# A nanobody against the sheet face of ribosomal protein uL18

How can a binder hold on to a β-sheet surface where aromatic rings lie among polar and positively charged side chains? Covering the rings releases water, but any polar group buried along with them needs a new hydrogen-bond partner. That was the problem posed by bacterial large ribosomal subunit protein uL18.

The target sequence was: MVTKEQRRQKIKARVRGKISGTQEKPRLTVFRSNKQIYAQLIDDIAGRTLASASSLKLEMTGSKKEIAAKVGDEIAKAATEAGISTVVFDRNGYLFHGRIKELADAARKGGLKF

The starting nanobody was: QVQLVETGGGLVQPGGSLRLSCTASGFTFPIIIMTWYRQAPGKQRELVAVIFVEEGSTNYTDSVRGRFTISRDNTKNMVYLQMNSLKPEDTAVYYCNVWGVASWGQGTQVTVSS

Modelled complex:
């Protein structure tokens, strides 16, 4: 038996727990390994990756934070070329500090609003 | 065009094991990152495991670390998720994905109940 209150709780949980990107406001998602950092802009409605950037092609010179900032610069550049200015940031569960913060700060300086 | 097919889900008792498989096809770009995500009802889809192809490294969300293992078969464009010591909170639809692909397959249901 499903009560009205139980149904309301399910609806609230679904709404609160969802980050979703659109073409106009894509989802900026990140992946971080010990050596590399990756970013994508995703339109979850259309099921399309709109842009991507990673540290794979970068020289492994400089600190990991400096490299993360370069990836942030590159994703912002790619976004601007694709006509994107506003995003929803998806940390993939990473804390907002260190390399994740450096990437995000650089993307903001490159023109992305989030 | 792009096809992501997840298999291996099922009903299992707590402490049990399952091995999920994913076949990814229909794209022409190199495989850089392969992932497993999961989504429980009313919750946001969450990253569970990632394999970074060129680095050969893996990473996991904290709740599955030490219990789940992601692996891949280069010769078959397949990714696997070995799930051991399953808990009721692992109950979800599991999805694989590949860097550059924003679409999703149907997923495979994993249900852990006593």
């Amino acid at each position: 038996m499903v009560t009205k209150e139980q149904r309301r709780q399910k609806i609230k949980a679904r709404v609160r727990g969802k980050i979703s990107g659109t073409q106009e406001k894509p989802r900026l998602t990140v992946f971080r390994s010990n050596k590399q950092i990756y970013a994508q802009l995703i339109d979850d409605i259309a099921g399309r990756t709109l842009a991507s950037a990673s540290s794979l092609k970068l020289e492994m010179t400089g600190s990991k934070k400096e490299i993360a900032a370069k990836v942030g610069d590159e994703i912002a550049k790619a976004a601007t070329e694709a006509g994107i200015s506003t995003v929803v940031f998806d940390r993939n569960g990473y804390l907002f500090h260190g390399r994740i913060k450096e990437l995000a700060d650089a993307a903001r300086k490159g023109g992305l609003k989030f | 065009q792009v096809q992501l097919v997840e298999t291996g889900g099922g009903l299992v008792q707590p402490g049990g094991s399952l091995r999920l498989s994913c076949t990814a096809s229909g794209f022409t770009f190199p495989i850089i990152i392969m992932t497993w995500y999961r989504q429980a009802p009313g919750k946001q889809r969450e990253l569970v495991a990632v394999i970074f192809v060129e680095e050969g490294s893996t990473n996991y969300t904290d709740s599955v670390r030490g219990r789940f293992t992601i692996s891949r078969d280069n010769t078959k464009n397949m990714v696997y998720l070995q799930m051991n010591s399953l808990k009721p909170e692992d109950t979800a639809v599991y999805y694989c994905n590949v860097w550059g692909v924003a679409s999703w397959g149907q997923g495979t249901q994993v249900t852990v109940s006593s």

All structures and binding effects here were computed, and none was measured at the bench. Residues are numbered sequentially along each chain, without an antibody numbering scheme. Each trial made substitutions in the nanobody and was compared with the best design so far, called the reference.

## CDR2 and CDR3 against the sheet

We begin with E55Q+S103L. In CDR2, Glu55 hydrogen-bonded to the target's Ser33 and Tyr38 and lay against its Gln36, while Ser103 in CDR3 had no lasting contact. Computed binding went down. The model could not place this variant reliably. Losing the carboxylate may have weakened those hydrogen bonds, although the leucine could also have been responsible.

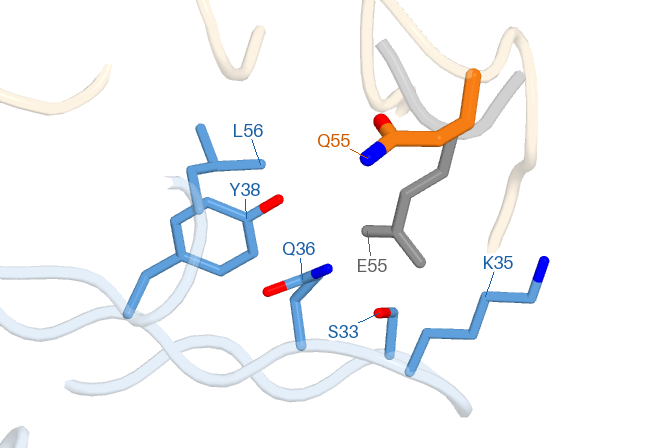
E55Q overlaid on the earlier pose near target Ser33, Gln36 and Tyr38, with the old side chain gray, the new one orange and target residues blue. These views use one predicted model apiece and draw its polar contacts as dashes; the discussion ignores those that don't recur across predictions.

Next came W99F+A102S, both in CDR3. Trp99 rested against the target's Phe31, Tyr38, Ala39 and Gln40, and Ala102 made no regular contact. The pair was expected to hurt. No dependable binding arrangement emerged. Phenylalanine offers less surface than tryptophan and lacks its ring NH, but the two substitutions could not be separated.

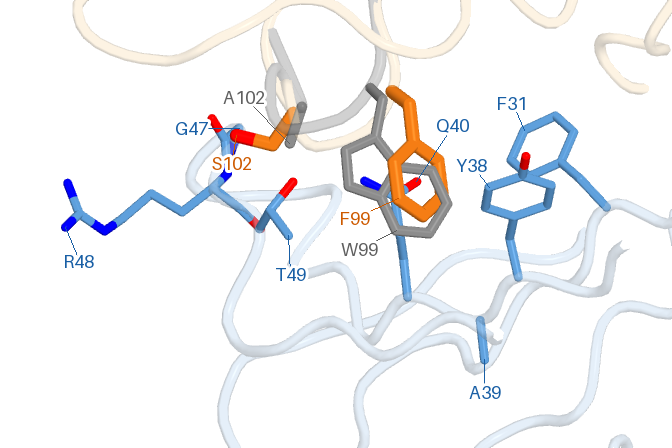
W99F+A102S overlaid on the earlier pose, with target Phe31, Tyr38, Gln40 and Thr49.

The third trial, F52V, changed a CDR2 ring that touched the target's Phe31, Arg32, Ser33 and Tyr38. It was predicted to be strongly deleterious. The nanobody's position became uncertain, probably because a short, branched valine could not cover the same patch.

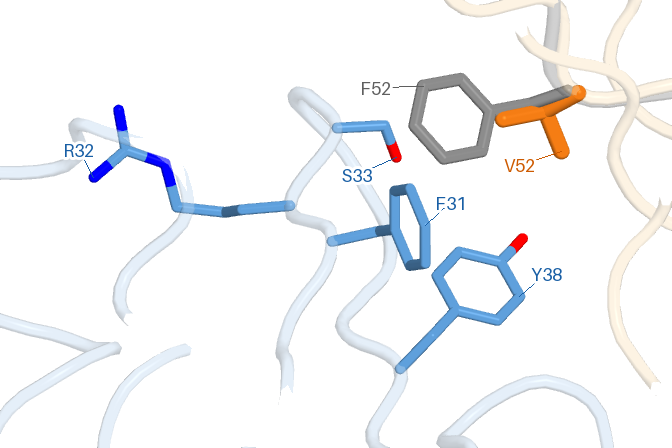
F52V overlaid on the earlier pose, beside target Phe31, Arg32, Ser33 and Tyr38.

F52W put a larger ring in place of that phenylalanine, facing the same target residues. Computed binding fell sharply, and again there was no trustworthy pose. Aromatic character alone was apparently insufficient, and the indole may have been too bulky for the space.

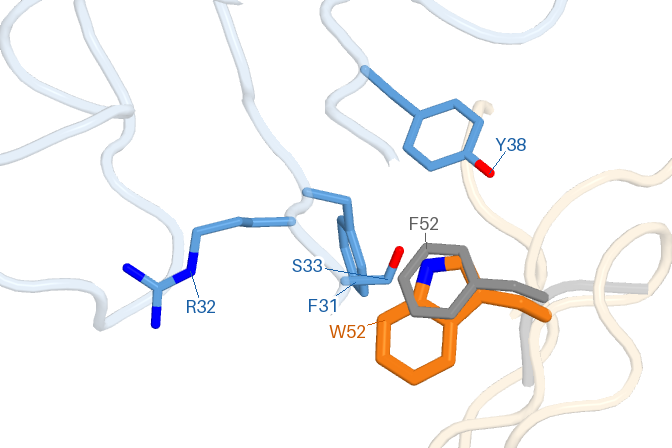
F52W with target Phe31, Arg32, Ser33 and Tyr38.

W99T+S103F replaced the tryptophan lying against the target's Phe31 and Tyr38, together with the unengaged Ser103. The modelled interface deteriorated, leaving no well-defined complex. A ring added further along CDR3 seemingly could not make up for the lost indole, and it may have carried a cost of its own.

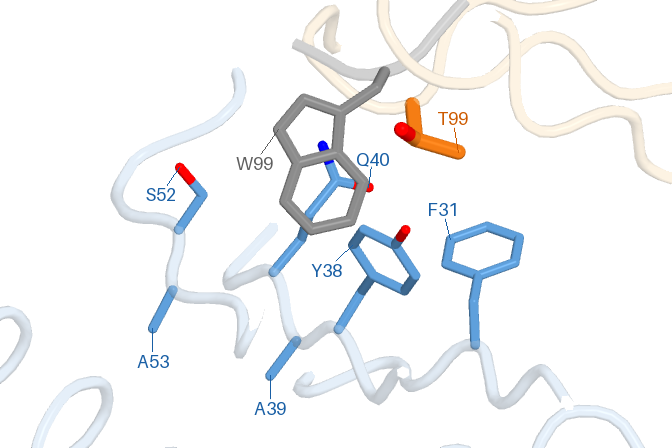
W99T overlaid on the earlier pose, near target Phe31, Tyr38, Ala39 and Gln40.

In S57L+A102G, the old residues had little direct involvement: Ser57 in CDR2 only grazed the target's Ser33, and Ala102 had no persistent partner. This combination was expected to hurt. The model did not settle on a pose, and the earlier contacts do not explain why.

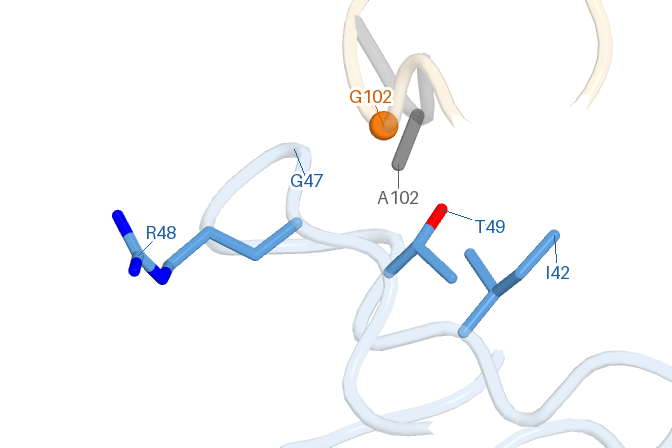
A102G overlaid on the earlier pose, near target Ile42, Gly47, Arg48 and Thr49.

## The target's Phe31 and the surface around it

T35D altered a CDR1 threonine that sat against the target's Phe31. The predicted effect was severely deleterious, and the variant could not be docked with confidence. A carboxylate beside a nonpolar ring would probably give up water without receiving any hydrogen bond in return.

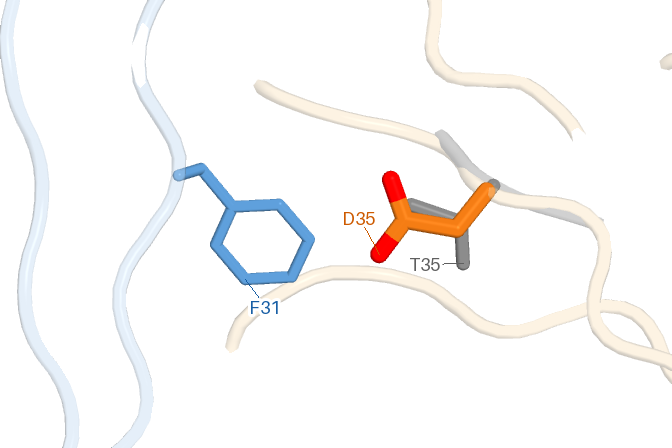
T35D overlaid on the earlier pose, next to target Phe31.

E55M returned to the glutamate that hydrogen-bonded to the target's Ser33 and Tyr38, this time changing it alone. Computed binding dropped steeply. No reliable pose remained. Methionine has similar reach but no charge and little hydrogen-bonding ability, which suggests that the acidic tip mattered here.

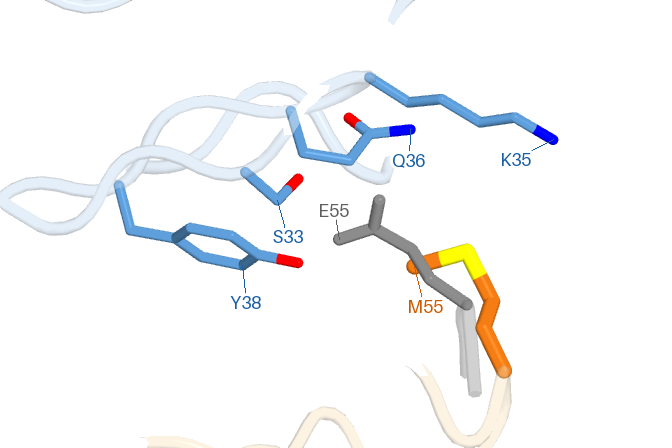
E55M overlaid on the earlier pose, with target Ser33, Lys35, Gln36 and Tyr38.

With the starting design still the reference, I32L+G100P changed CDR1 and CDR3 together. Ile32 just brushed the target's Tyr38, and Gly100 made only slight contact with its Gln40 and Thr49. Computed binding went up, and this variant became the reference.

The nanobody shifted, so that Leu32 met the target's Leu56 and the Pro100 backbone hydrogen-bonded to its Gln40 and Thr49. Proline has no backbone NH, so its carbonyl was presumably the acceptor, perhaps steadied by a stiffer loop. Ala102 reached the target's Ile42, while Trp99 left its Ala39. Glu55 gave up its contact with target Gln36 and its hydrogen bond to Tyr38, and came against target Lys35. Neither substitution can be credited alone.

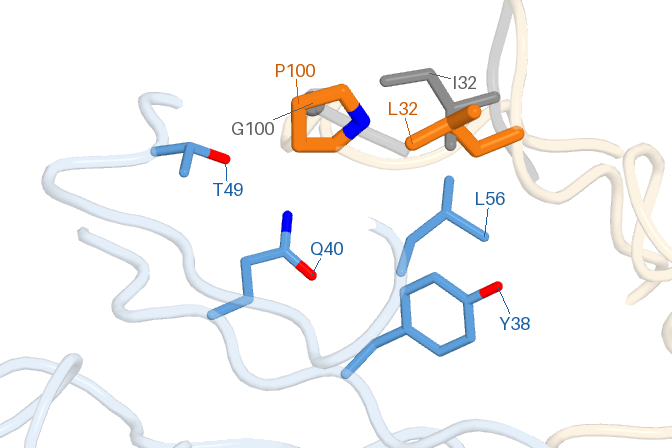
I32L+G100P with target Tyr38, Gln40, Thr49 and Leu56.

F52S+V101N replaced the ring spanning the target's Phe31, Arg32, Ser33 and Tyr38, and a CDR3 valine that lightly touched its Gln40 and Thr49. The modelled interface deteriorated greatly. In a different pose, Ser52 hydrogen-bonded to target Tyr38, and Asn101 found no regular partner. Given the earlier results at position 52, loss of the ring was the likelier cause.

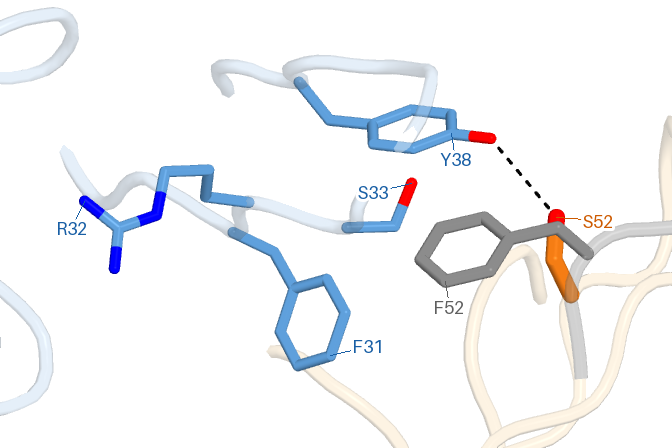
F52S beside target Phe31, Arg32, Ser33 and Tyr38.

T35Y offered another side chain in place of the threonine touching the target's Phe31. It was predicted to be strongly beneficial and was carried forward with Leu32 and Pro100. Tyr35 kept the Phe31 contact, and the framework gained a hold on the target's Asn92, through a hydrogen bond from Tyr37 and contact from Leu47. An uncharged ring plausibly filled the space beside Phe31 better than threonine, without the desolvation cost of aspartate.

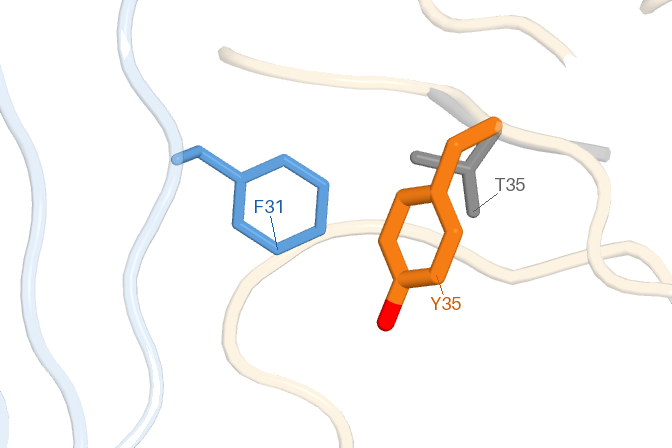
T35Y next to target Phe31.

L32I+I33V made two conservative changes in CDR1, where Leu32 touched the target's Leu56 and Ile33 touched its Phe31 and Tyr38. Computed binding went down markedly. Ile32 still met Leu56, but Val33 kept only Tyr38, and the nanobody's Val50 also lost Phe31. Trp99 picked up the target's Ala53 and Ser54 while losing the hydrogen bond it had by then with Gln40. Shortening residue 33 may have loosened the cluster around Phe31, though that substitution was not tested alone.

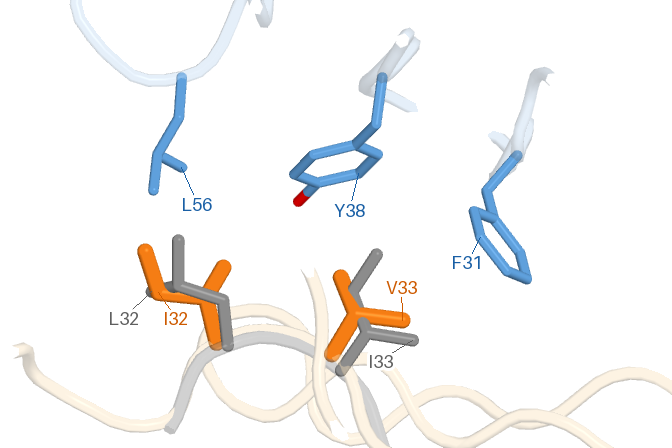
L32I+I33V with target Phe31, Tyr38 and Leu56.

Y35W enlarged the nanobody ring that lay against the target's Phe31. This was expected to hurt considerably. Trp35 still touched Phe31, but the pose shifted. Although Trp99 gained packing against target Gln40, Tyr37 lost its hydrogen bond to target Asn92, and Ala102 left target Arg48 and Thr49. The indole probably overfilled a space that suited tyrosine.

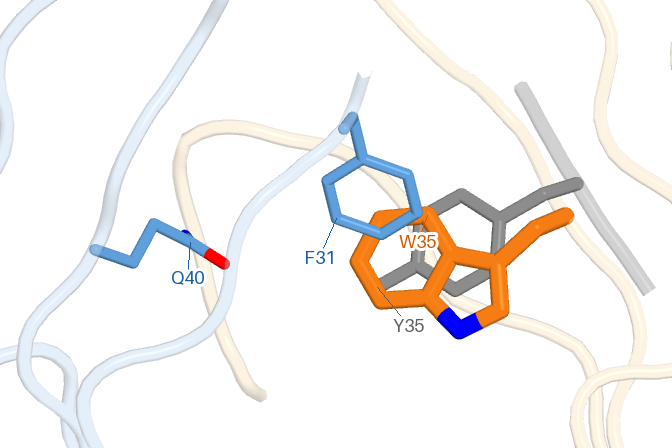
Y35W with target Phe31 and Gln40.

## The rim and the aromatic centre

A102S was now tried alone. In this reference, Ala102 nestled against the target's Ile42, Gly47, Arg48 and Thr49. The modelled interface deteriorated badly. Ser102 held no lasting contact, and the nanobody moved. Trp99 gained packing against target Gln40, but Leu32, Tyr37 and Val50 lost their links to target Leu56, Asn92 and Phe31, respectively. A hydroxyl may have been poorly accommodated where a methyl had fitted snugly.

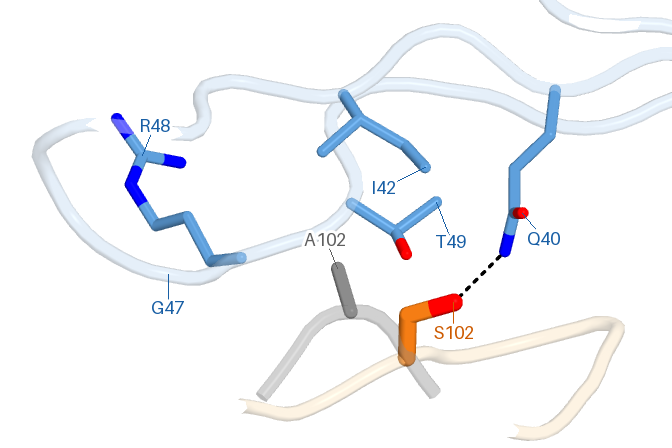
A102S near target Ile42, Gly47, Arg48 and Thr49.

L32F+W99N replaced the leucine touching the target's Leu56 and the tryptophan that lay against its Phe31, Tyr38 and Ser52 and hydrogen-bonded to its Gln40. The prediction was strongly deleterious, with no credible placement of the nanobody. Asparagine can donate a hydrogen bond but lacks the indole's broad surface. The bulkier Phe32 may also have contributed.

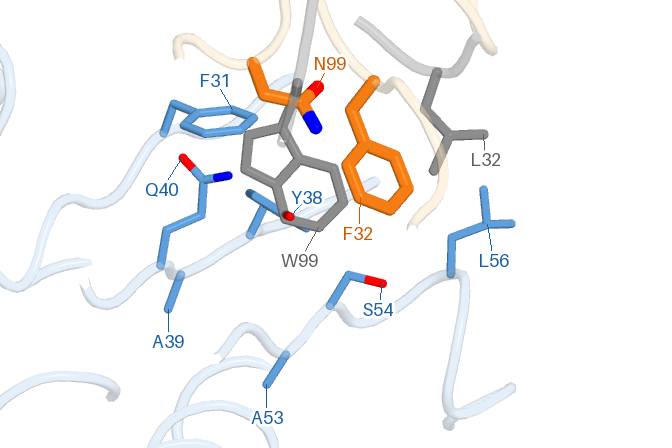
L32F+W99N with target Phe31, Tyr38, Gln40 and Leu56.

F52L exchanged the ring contacting the target's Phe31, Arg32, Ser33 and Tyr38 for an aliphatic side chain. Computed binding went down by a wide margin. The nanobody adopted another pose, in which Leu52 touched only Phe31. With valine, tryptophan and serine also disfavored, this position seemed to call for a flat ring of phenylalanine's size.

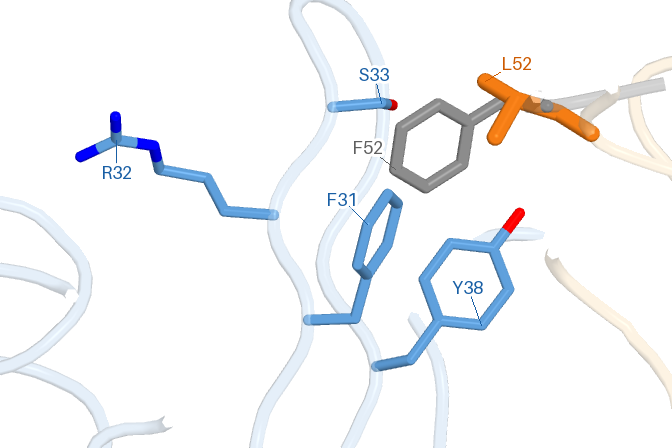
F52L beside target Phe31, Arg32, Ser33 and Tyr38.

## The interface as a whole

The best design overall carried I32L+T35Y+G100P. Its computed binding was far better than that of the start, and its interface was predicted with confidence.

Its sequence was: QVQLVETGGGLVQPGGSLRLSCTASGFTFPILIMYWYRQAPGKQRELVAVIFVEEGSTNYTDSVRGRFTISRDNTKNMVYLQMNSLKPEDTAVYYCNVWPVASWGQGTQVTVSS

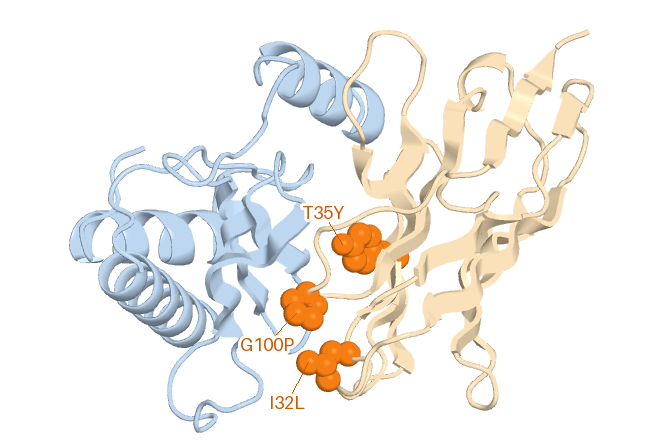
The final complex, with the target pale blue, the nanobody pale orange and side chains that differ from the start shown as orange spheres.

The predictions favor surrounding the target's Phe31 with closely fitted, largely nonpolar side chains: the nanobody's Ile33, Tyr35, Leu47, Val50, Phe52 and Trp99. Ile33, Phe52 and Trp99 also cover the target's Tyr38. Ring size appears to matter, with tyrosine preferred at 35 and phenylalanine at 52. Tryptophan was favored at 99, although its replacements always came with a second substitution.

Around that core, the predictions favor an acidic residue at 55 near the target's Ser33 and Lys35, and a small nonpolar alanine at 102 beside its Ile42 and Thr49. They support Leu32 and Pro100 as a pair, the former against target Leu56 and the latter hydrogen-bonding through its backbone to target Gln40 and Thr49. The framework extends the interface, with Tyr37 bonded to the target's Asn92 and Gln44 touching its Gly17.

The computed results argue against a negative charge at 35, tryptophan at 35 or 52, a smaller side chain at 52, a nonpolar replacement at 55, and a hydroxyl at 102.